# Nanobody variants against a DUF59 protein

The target is a DUF59-containing protein from Aquificota, possibly a single domain of it.

Target sequence: MGKLISEVEILKLLKEVYDPEIPLDIVNLGLVRRIIIDDGKIEIVLTLTTPNCPLEDLITRSIINKLSKRLDGMTEVSIRFDFSKPWNTKMISEEGKEKLRSLGWKV

Starting nanobody: QWQLVESGGGLVQAGGSLRLSCTASGRIPSNNDAGWYRQTAGNEREWVAFITSGGSTDYADSVKGRFTISRDNAKNTVYLQMNSLKPEDTAVYYCARMDKDIRTHKAIFYWGQGTPVTVSS

Predicted complex (target, then binder):
């Protein structure tokens, strides 16, 4: 029987998806709110540093393309953008802060 | 809604060639991407090749230079030409089609039933 994809595996893949404006992956940047897996259907709930419809489309295309190449048994992927709780720099992981500091950012 | 049928598998000696077909029946969105995947017993399904609706292609490193994915949209068919076959290419080969809707941030994946390929040494 095939193995269902785990949240950990999805998070690893999301670490390959970068914010188009900040040189950091969306996981370390604190943009991933939830991952919901139900019988081959995956919902990824994201935020952005600022609501921006064109960035939603870019990030969506990146995620879907990466998932399509790596996931067994997947039947549906959806991305939902939830801006009900504004992003702030405290949501950046410690690893993310270290990466940004190495590039000259003040975090 | 749609059904995908793979064909063209079989037994072939190492160094030989096979051409797999994936024909879709039913209503197929014009903007669909397609891929080939393979699975050996007890293992996860492995991506092999991908082709966009516009014809752009990509391949797994293990098959680059030996396999070619192509499509004939008039026949609703995607092909995998497999050359220089090796015993490690032995697997059940599955085709998949992906219906993407970026406006709704959604993709739906449709899978075929699989066609077995055995490459003898």
């Amino acid at each position: 029987m095939g193995k269902l994809i785990s949240e950990v595996e999805i998070l690893k893949l999301l670490k390959e998806v970068y914010d188009p404006e900040i040189p950091l992956d969306i996981v370390n940047l604190g943009l991933v709110r939830r991952i919901i897996i139900d019988d081959g259907k995956i919902e990824i709930v994201l935020t952005l540093t600022t609501p921006n419809c064109p960035l939603e489309d870019l990030i969506t295309r990146s995620i879907i393309n990466k998932l399509s190449k790596r996931l067994d048994g997947m039947t549906e992927v959806s991305i939902r953008f939830d801006f009900s709780k504004p992003w702030n720099t405290k949501m950046i992981s410690e690893e993310g802060k270290e990466k940004l500091r190495s590039l000259g950012w003040k975090v | 809604q749609w059904q995908l049928v793979e064909s063209g598998g079989g037994l072939v000696q190492a160094g030989g060639s096979l051409r797999l077909s994936c024909t879709a029946s039913g209503r197929i969105p014009s903007n669909n991407d397609a891929g080939w995947y393979r699975q050996t017993a007890g293992n996860e399904r492995e991506w092999v090749a991908f082709i966009t609706s516009g014809g752009s292609t990509d391949y797994a490193d293990s098959v680059k230079g030996r396999f070619t994915i192509s499509r004939d949209n008039a026949k609703n068919t995607v092909y995998l030409q497999m050359n220089s076959l090796k015993p490690e290419d032995t697997a059940v080969y599955y085709c998949a089609r992906m219906d993407k809707d970026i406006r709704t941030h959604k993709a739906i994946f449709y899978w075929g039933q699989g066609t077995p390929v055995t490459v003898s040494s």

All structures and binding effects here come from computed models of the complex, not from measurement.

## Design 1: Phe50Leu, Ala107Leu

What does a new leucine in each of the binder's CDR2 and CDR3 loops do?

Result: The design ranks far lower than the start, which remains the baseline. Phe50 only grazes target Ser68, but Ala107 lies against target Ile64 and pairs backbones with Val77. The variant has no reliable docked position, perhaps because leucine is too bulky at 107.

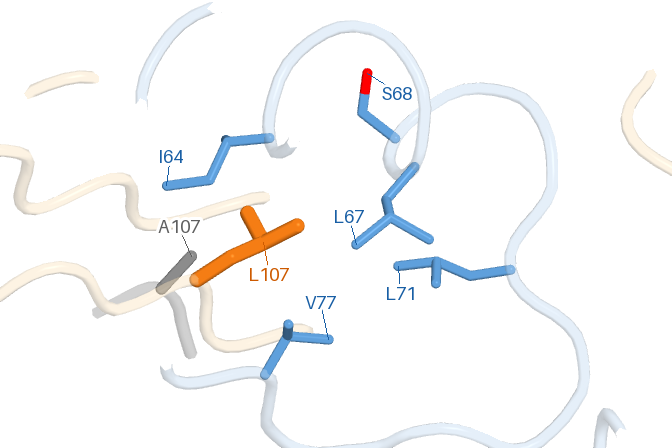
Ala107Leu near target Ile64 and Val77, with the old side chain gray, the new one orange and target residues blue. These views use one predicted model apiece and draw its polar contacts as dashes; the text follows the consensus of the predictions, so the two can differ.

## Design 2: Met98Thr, Lys100Tyr, Ile108Arg

How does CDR3 respond to threonine, an aromatic ring and a relocated positive charge?

Result: Predicted binding is about the same, and the baseline stays. Lys100 touches target Ile64 and hydrogen-bonds to Asn65, whereas Tyr100 covers target Thr60, Arg61 and Ile64 and bonds to Asp57. Arg108 adds a salt bridge to target Glu76. However, Thr98 gives up methionine's packing on target Ile64 and Ser68, and binder Arg45 loses its salt bridge to target Asp72, so gains and losses may cancel.

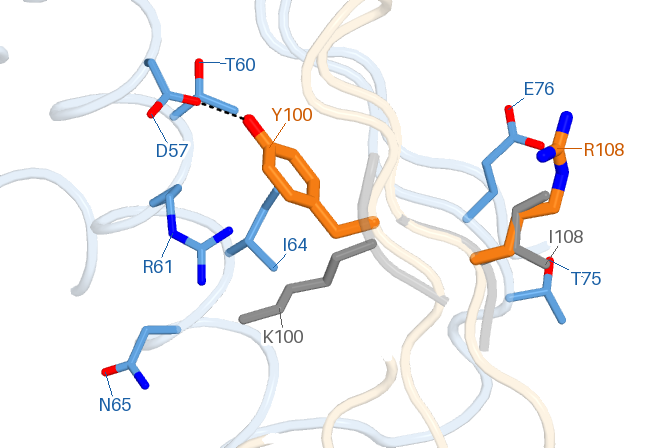
Lys100Tyr and Ile108Arg with target Asp57, Thr60, Arg61, Ile64 and Glu76.

## Design 3: Ala107Thr, Ile108Gln, Phe109Lys

What if three consecutive hydrophobic CDR3 residues turn polar?

Result: This design greatly underperforms the baseline in silico. Phe109 nestles among target Ser68, Met74, Thr75 and Val77, and the variant cannot be placed with confidence. A charge may suit that patch poorly, though the other mutations could contribute.

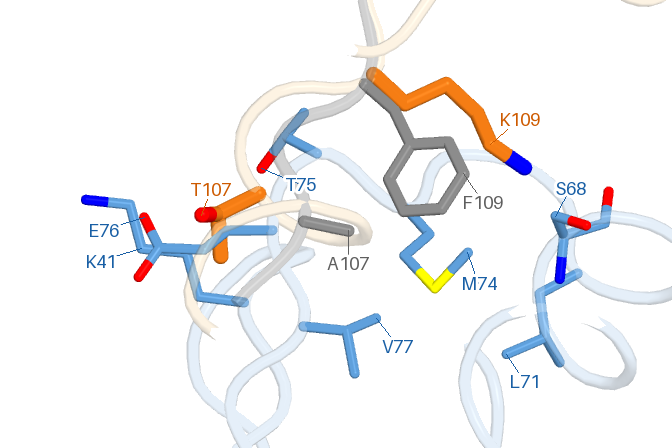
Phe109Lys and Ala107Thr overlaid near target Ser68, Met74, Thr75 and Val77.

## Design 4: Ile102Phe, His105Asp

What comes of phenylalanine and aspartate in the middle of CDR3?

Result: The pair is predicted to diminish binding sharply. Ile102 rests on target Asp57 and Arg61, while His105 fits against target Glu56, Thr60, Ile79 and Phe81. No dependable complex emerges, possibly because target Glu56 and Asp57 repel the new aspartate.

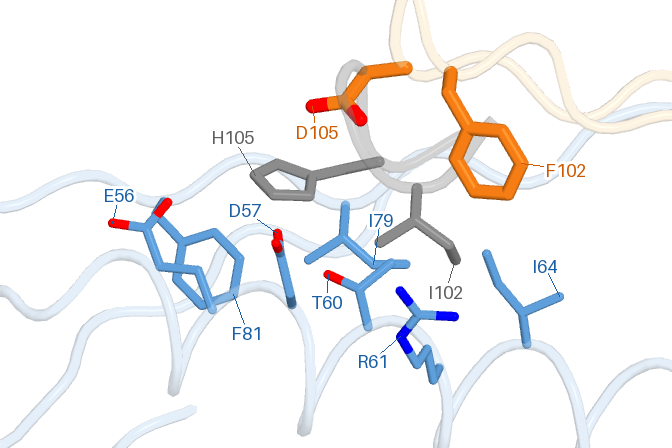
His105Asp and Ile102Phe overlaid near target Glu56, Asp57, Arg61 and Phe81.

## Design 5: Phe50Tyr, Asp58Ser

Does it matter if CDR2 gains hydroxyls and sheds a charge?

Result: The ranking hardly moves, so the baseline is kept. Either ring at 50 merely brushes target Ser68. Ser58 loses the salt bridge to target Lys69, which suggests that this bridge is dispensable.

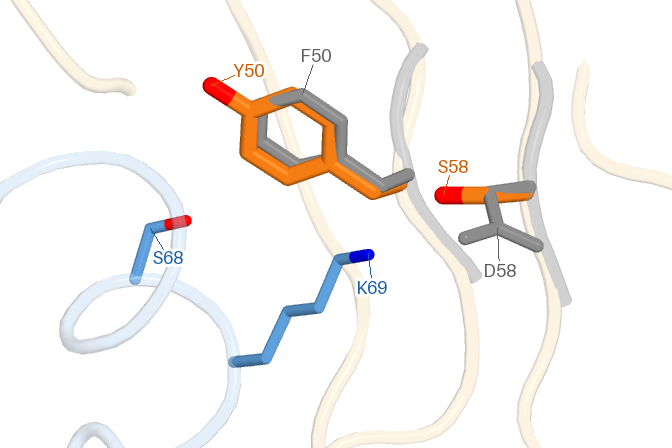
Phe50Tyr and Asp58Ser beside target Ser68 and Lys69.

## Design 6: His105Phe, Ala107Asn

How do a nonpolar ring at 105 and an amide at 107 fare?

Result: They rank far lower than the baseline. His105 and Ala107 pair backbones with target Ile79 and Val77, along a strand. The variant finds no convincing placement. Phenylalanine cannot reproduce histidine's hydrogen bond to target Asp57, and asparagine may crowd the strand pairing.

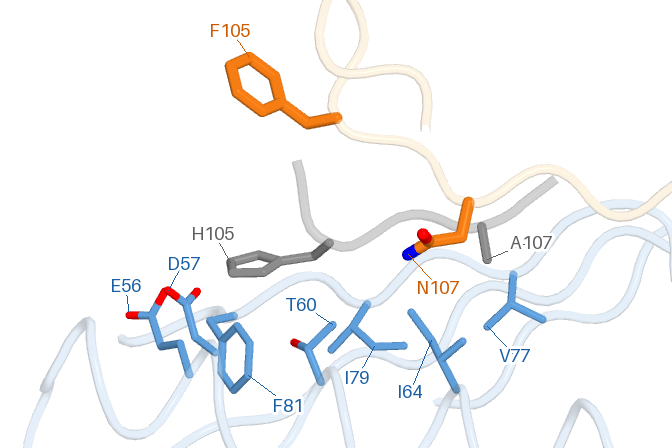
His105Phe and Ala107Asn overlaid near target Asp57, Ile64, Val77 and Ile79.

## Design 7: Met98Ile, Lys100Tyr, Ile102Ser

What if tyrosine at 100 comes with isoleucine and serine as its CDR3 companions?

Result: The modelled interaction gets much stronger, and all three mutations enter the baseline. Tyr100 again spreads over Thr60, Arg61 and Ile64 of the target helix and hydrogen-bonds to Asp57. Ile98 and Ser102 make less contact than their predecessors, and binder His105 switches its hydrogen bond from target Asp57 to Glu56.

A broad ring with a polar tip plausibly suits this helix. Yet Design 2 has the same tyrosine contacts without a gain, so the accompanying mutations matter in ways the contacts do not fully explain.

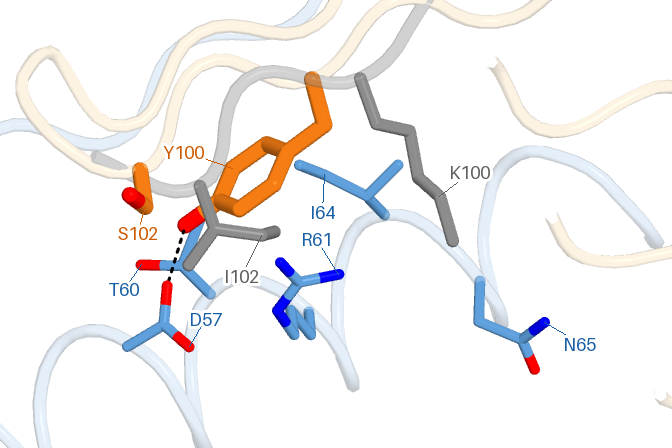
Lys100Tyr and Ile102Ser with target Asp57, Thr60, Arg61 and Ile64.

## Design 8: His105Asn, Lys106Asn, Ala107Met

What follows from two asparagines and a methionine in a row in CDR3?

Result: Predicted binding falls far below the new baseline. Asn105 keeps only glancing contacts, and Asn106 trades a salt bridge with target Glu76 for a hydrogen bond to Ser78. Met107 pairs with target Ile79 instead of Val77, suggesting that the loop slides along the strand. As the pose shifts, binder Arg45 leaves target Asp72.

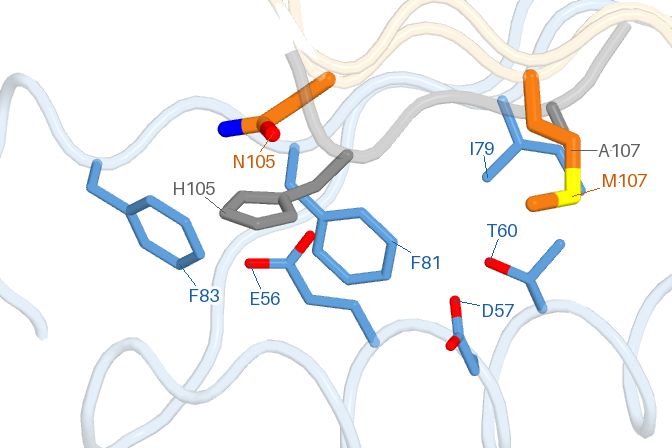
His105Asn and Ala107Met overlaid near target Glu56, Thr60, Ile79 and Phe81.

## Design 9: Tyr100Ser, Phe109Asp

What happens when two CDR3 aromatics become small and polar?

Result: The design underperforms by a wide margin in silico, with no trustworthy pose. Serine cannot span the target helix as Tyr100 does, and aspartate puts a charge where Phe109 meets target Met74 and Val77. Either loss could be responsible.

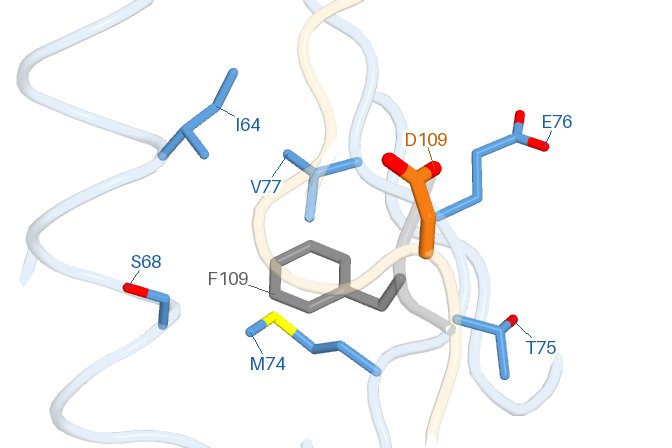
Phe109Asp overlaid near target Ser68, Met74, Thr75 and Val77.

## Design 10: Asp58Glu, Lys106Ala, Ala107Thr

How does a longer CDR2 acid combine with alanine and threonine in CDR3?

Result: The combination ranks lower than the baseline. The binder docks differently, with Glu58 lacking the bridge to target Lys69 and Ala106 lying on target Arg80. Thr107, like methionine earlier, pairs with target Ile79, hinting that even modest bulk displaces the loop.

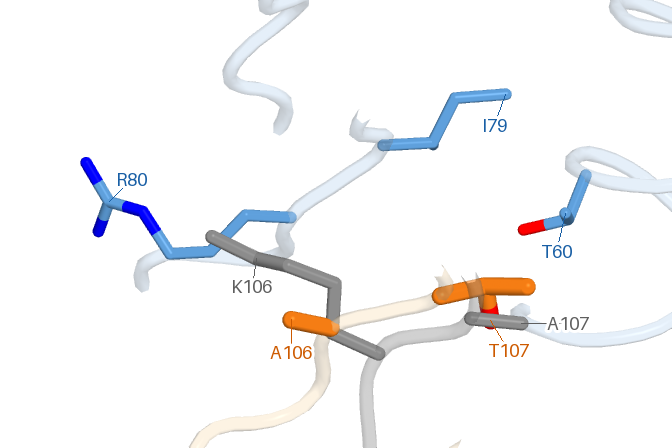
Ala107Thr and Lys106Ala overlaid near target Thr60, Ile79 and Arg80.

## Design 11: Asn32Ser, Lys106Thr

What do two small hydroxyl residues, in CDR1 and CDR3, bring?

Result: They are predicted to boost binding, and both join the baseline. Position 32 has no stable target contact before or after. Thr106 keeps the packing on target Glu76 and Ser78 without lysine's salt bridge, and binder Asn43 now reaches target Met1. Threonine's preference for strands may help, but neither mutation is tested alone.

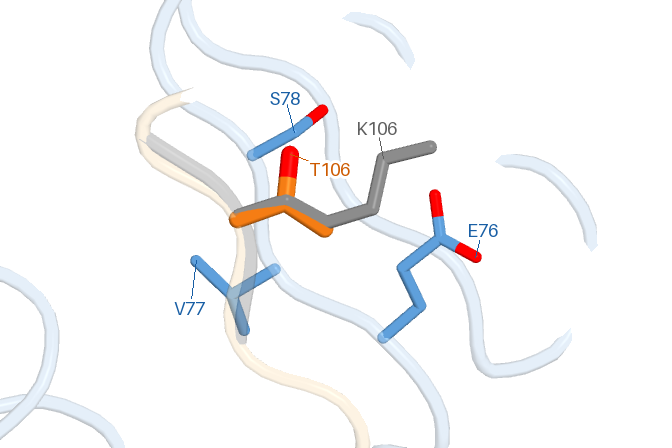
Lys106Thr beside target Glu76, Val77 and Ser78.

## Design 12: Asp58Trp, His105Val

What if positions 58 and 105 both become hydrophobic?

Result: The ranking drops far below the baseline, and docking is uncertain. Tryptophan cannot form the salt bridge to target Lys69, although Design 5 tolerates that loss. Likelier causes are its bulk, or valine's inability to match histidine's bond to target Glu56 and reach toward Phe81.

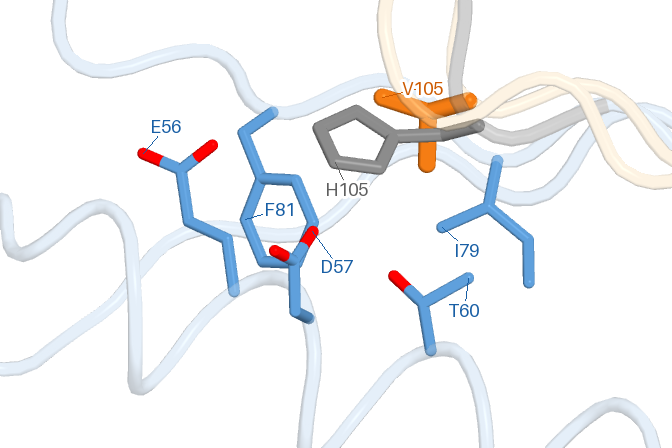
His105Val with target Glu56, Thr60, Ile79 and Phe81.

## Design 13: Tyr100Gln, Ser102Arg, His105Thr

How does CDR3 fare with two rings replaced and an arginine added?

Result: The modelled interaction gets much weaker. Gln100 only skims the helix that tyrosine covers, and Arg102 brings a like charge near target Arg61. Thr105 holds target Ile79 but loses Glu56, Thr60 and Phe81, so backbone pairing alone appears insufficient.

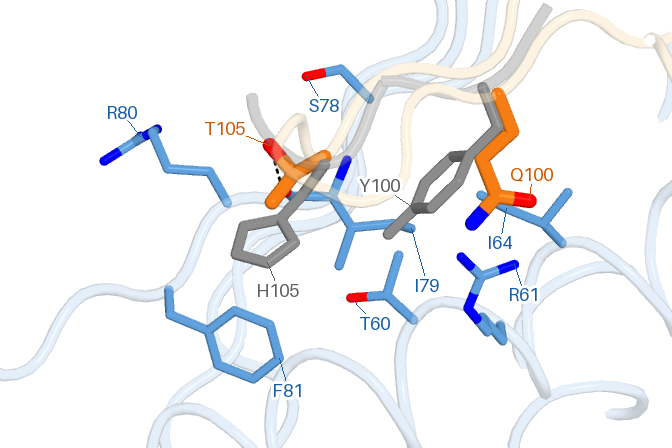
His105Thr and Tyr100Gln with target Thr60, Arg61, Ile64 and Ile79.

## Design 14: Ser102Asp, Phe109Leu

What about an acid at 102 and leucine at 109?

Result: Together they greatly diminish predicted binding. Asp102 sits near target Asp57, where repulsion is plausible. Leu109 retains the backbone bond to target Thr75 but exchanges Ser68, Met74 and Val77 for Leu71 and Glu76, perhaps filling the site less well than a ring.

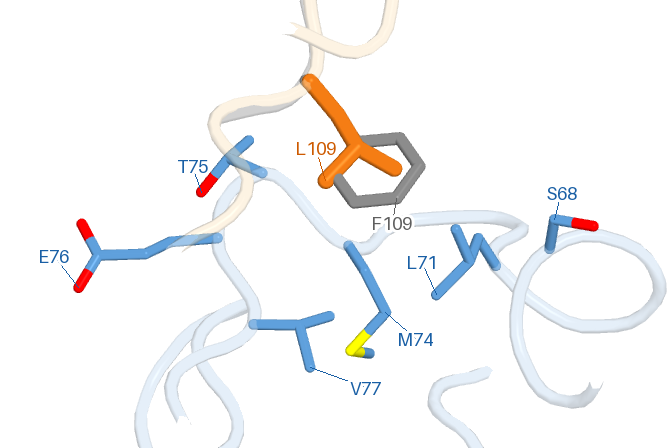
Phe109Leu among target Ser68, Leu71, Met74, Thr75 and Val77.

## Design 15: Asp99His, Thr106Lys, Ala107Val

What happens when lysine returns to CDR3 alongside histidine and valine?

Result: This design ranks far lower than the baseline. Neither residue at 99 engages the target steadily. Val107 slips from target Val77 to Ile79, while Lys106 bridges to target Glu43 but lies near the positive Arg80. Since earlier baselines accommodate Lys106, valine is the likelier cause of the shift.

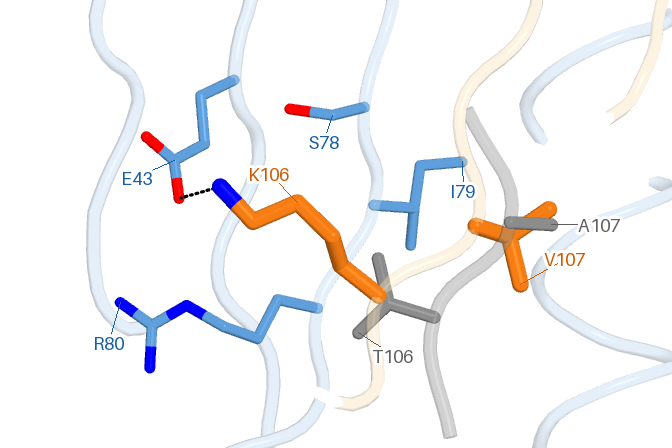
Thr106Lys and Ala107Val overlaid near target Glu43, Ser78, Ile79 and Arg80.

## Design 16: Thr104Gly, Thr106Val, Phe109Ile

How do a glycine and two branched hydrophobic residues affect CDR3?

Result: The variant underperforms heavily in silico. Position 104 stays marginal, and Val106 preserves threonine's contacts. Ile109 loses target Ser68 and Val77 and picks up Leu71 and Glu76 as the pose moves. The missing ring, or glycine's flexibility, may unsettle the loop.

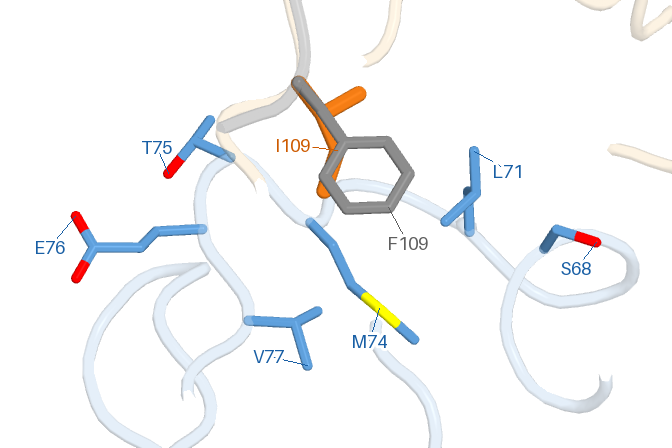
Phe109Ile among target Ser68, Leu71, Met74, Glu76 and Val77.

## What the predictions favor

Design 11 is the overall best and ranks far higher than the start. It carries Asn32Ser, Met98Ile, Lys100Tyr, Ile102Ser and Lys106Thr.

Final sequence: QWQLVESGGGLVQAGGSLRLSCTASGRIPSNSDAGWYRQTAGNEREWVAFITSGGSTDYADSVKGRFTISRDNAKNTVYLQMNSLKPEDTAVYYCARIDYDSRTHTAIFYWGQGTPVTVSS

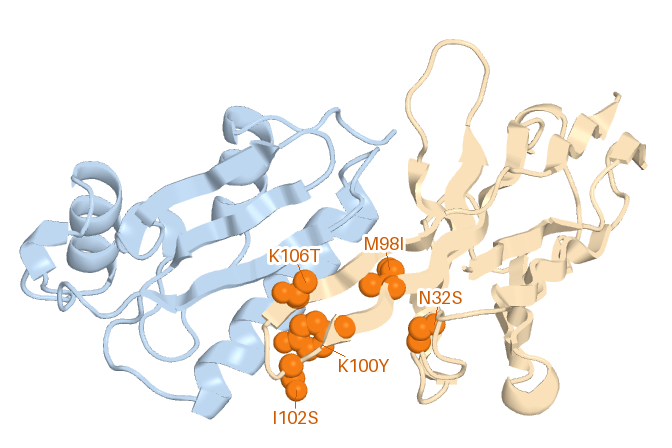
The final complex, with the target pale blue, the binder pale orange and side chains that differ from the start as orange spheres.

The predictions favor a CDR3 that pairs with the target backbone from Thr75 to Ile79 while covering the neighboring helix. Framework residues support it, with Tyr37, Arg45, Trp47 and Trp111 meeting target Ser68, Asp72, Lys69 and Met74, respectively.

Because mutations always come in groups, the preferences at single binder positions are inferences. The models favor tyrosine at 100 for helix packing and a hydrogen bond, histidine's polar ring at 105, a tiny alanine at 107 and aromatic phenylalanine at 109. Small, neutral serine and threonine suit 102 and 106, and salt bridges from 58 and 106 appear optional.

The predictions argue against charge at 102, which lies near both target Asp57 and Arg61, against anything larger than alanine at 107, and against replacing Tyr100, His105 or Phe109.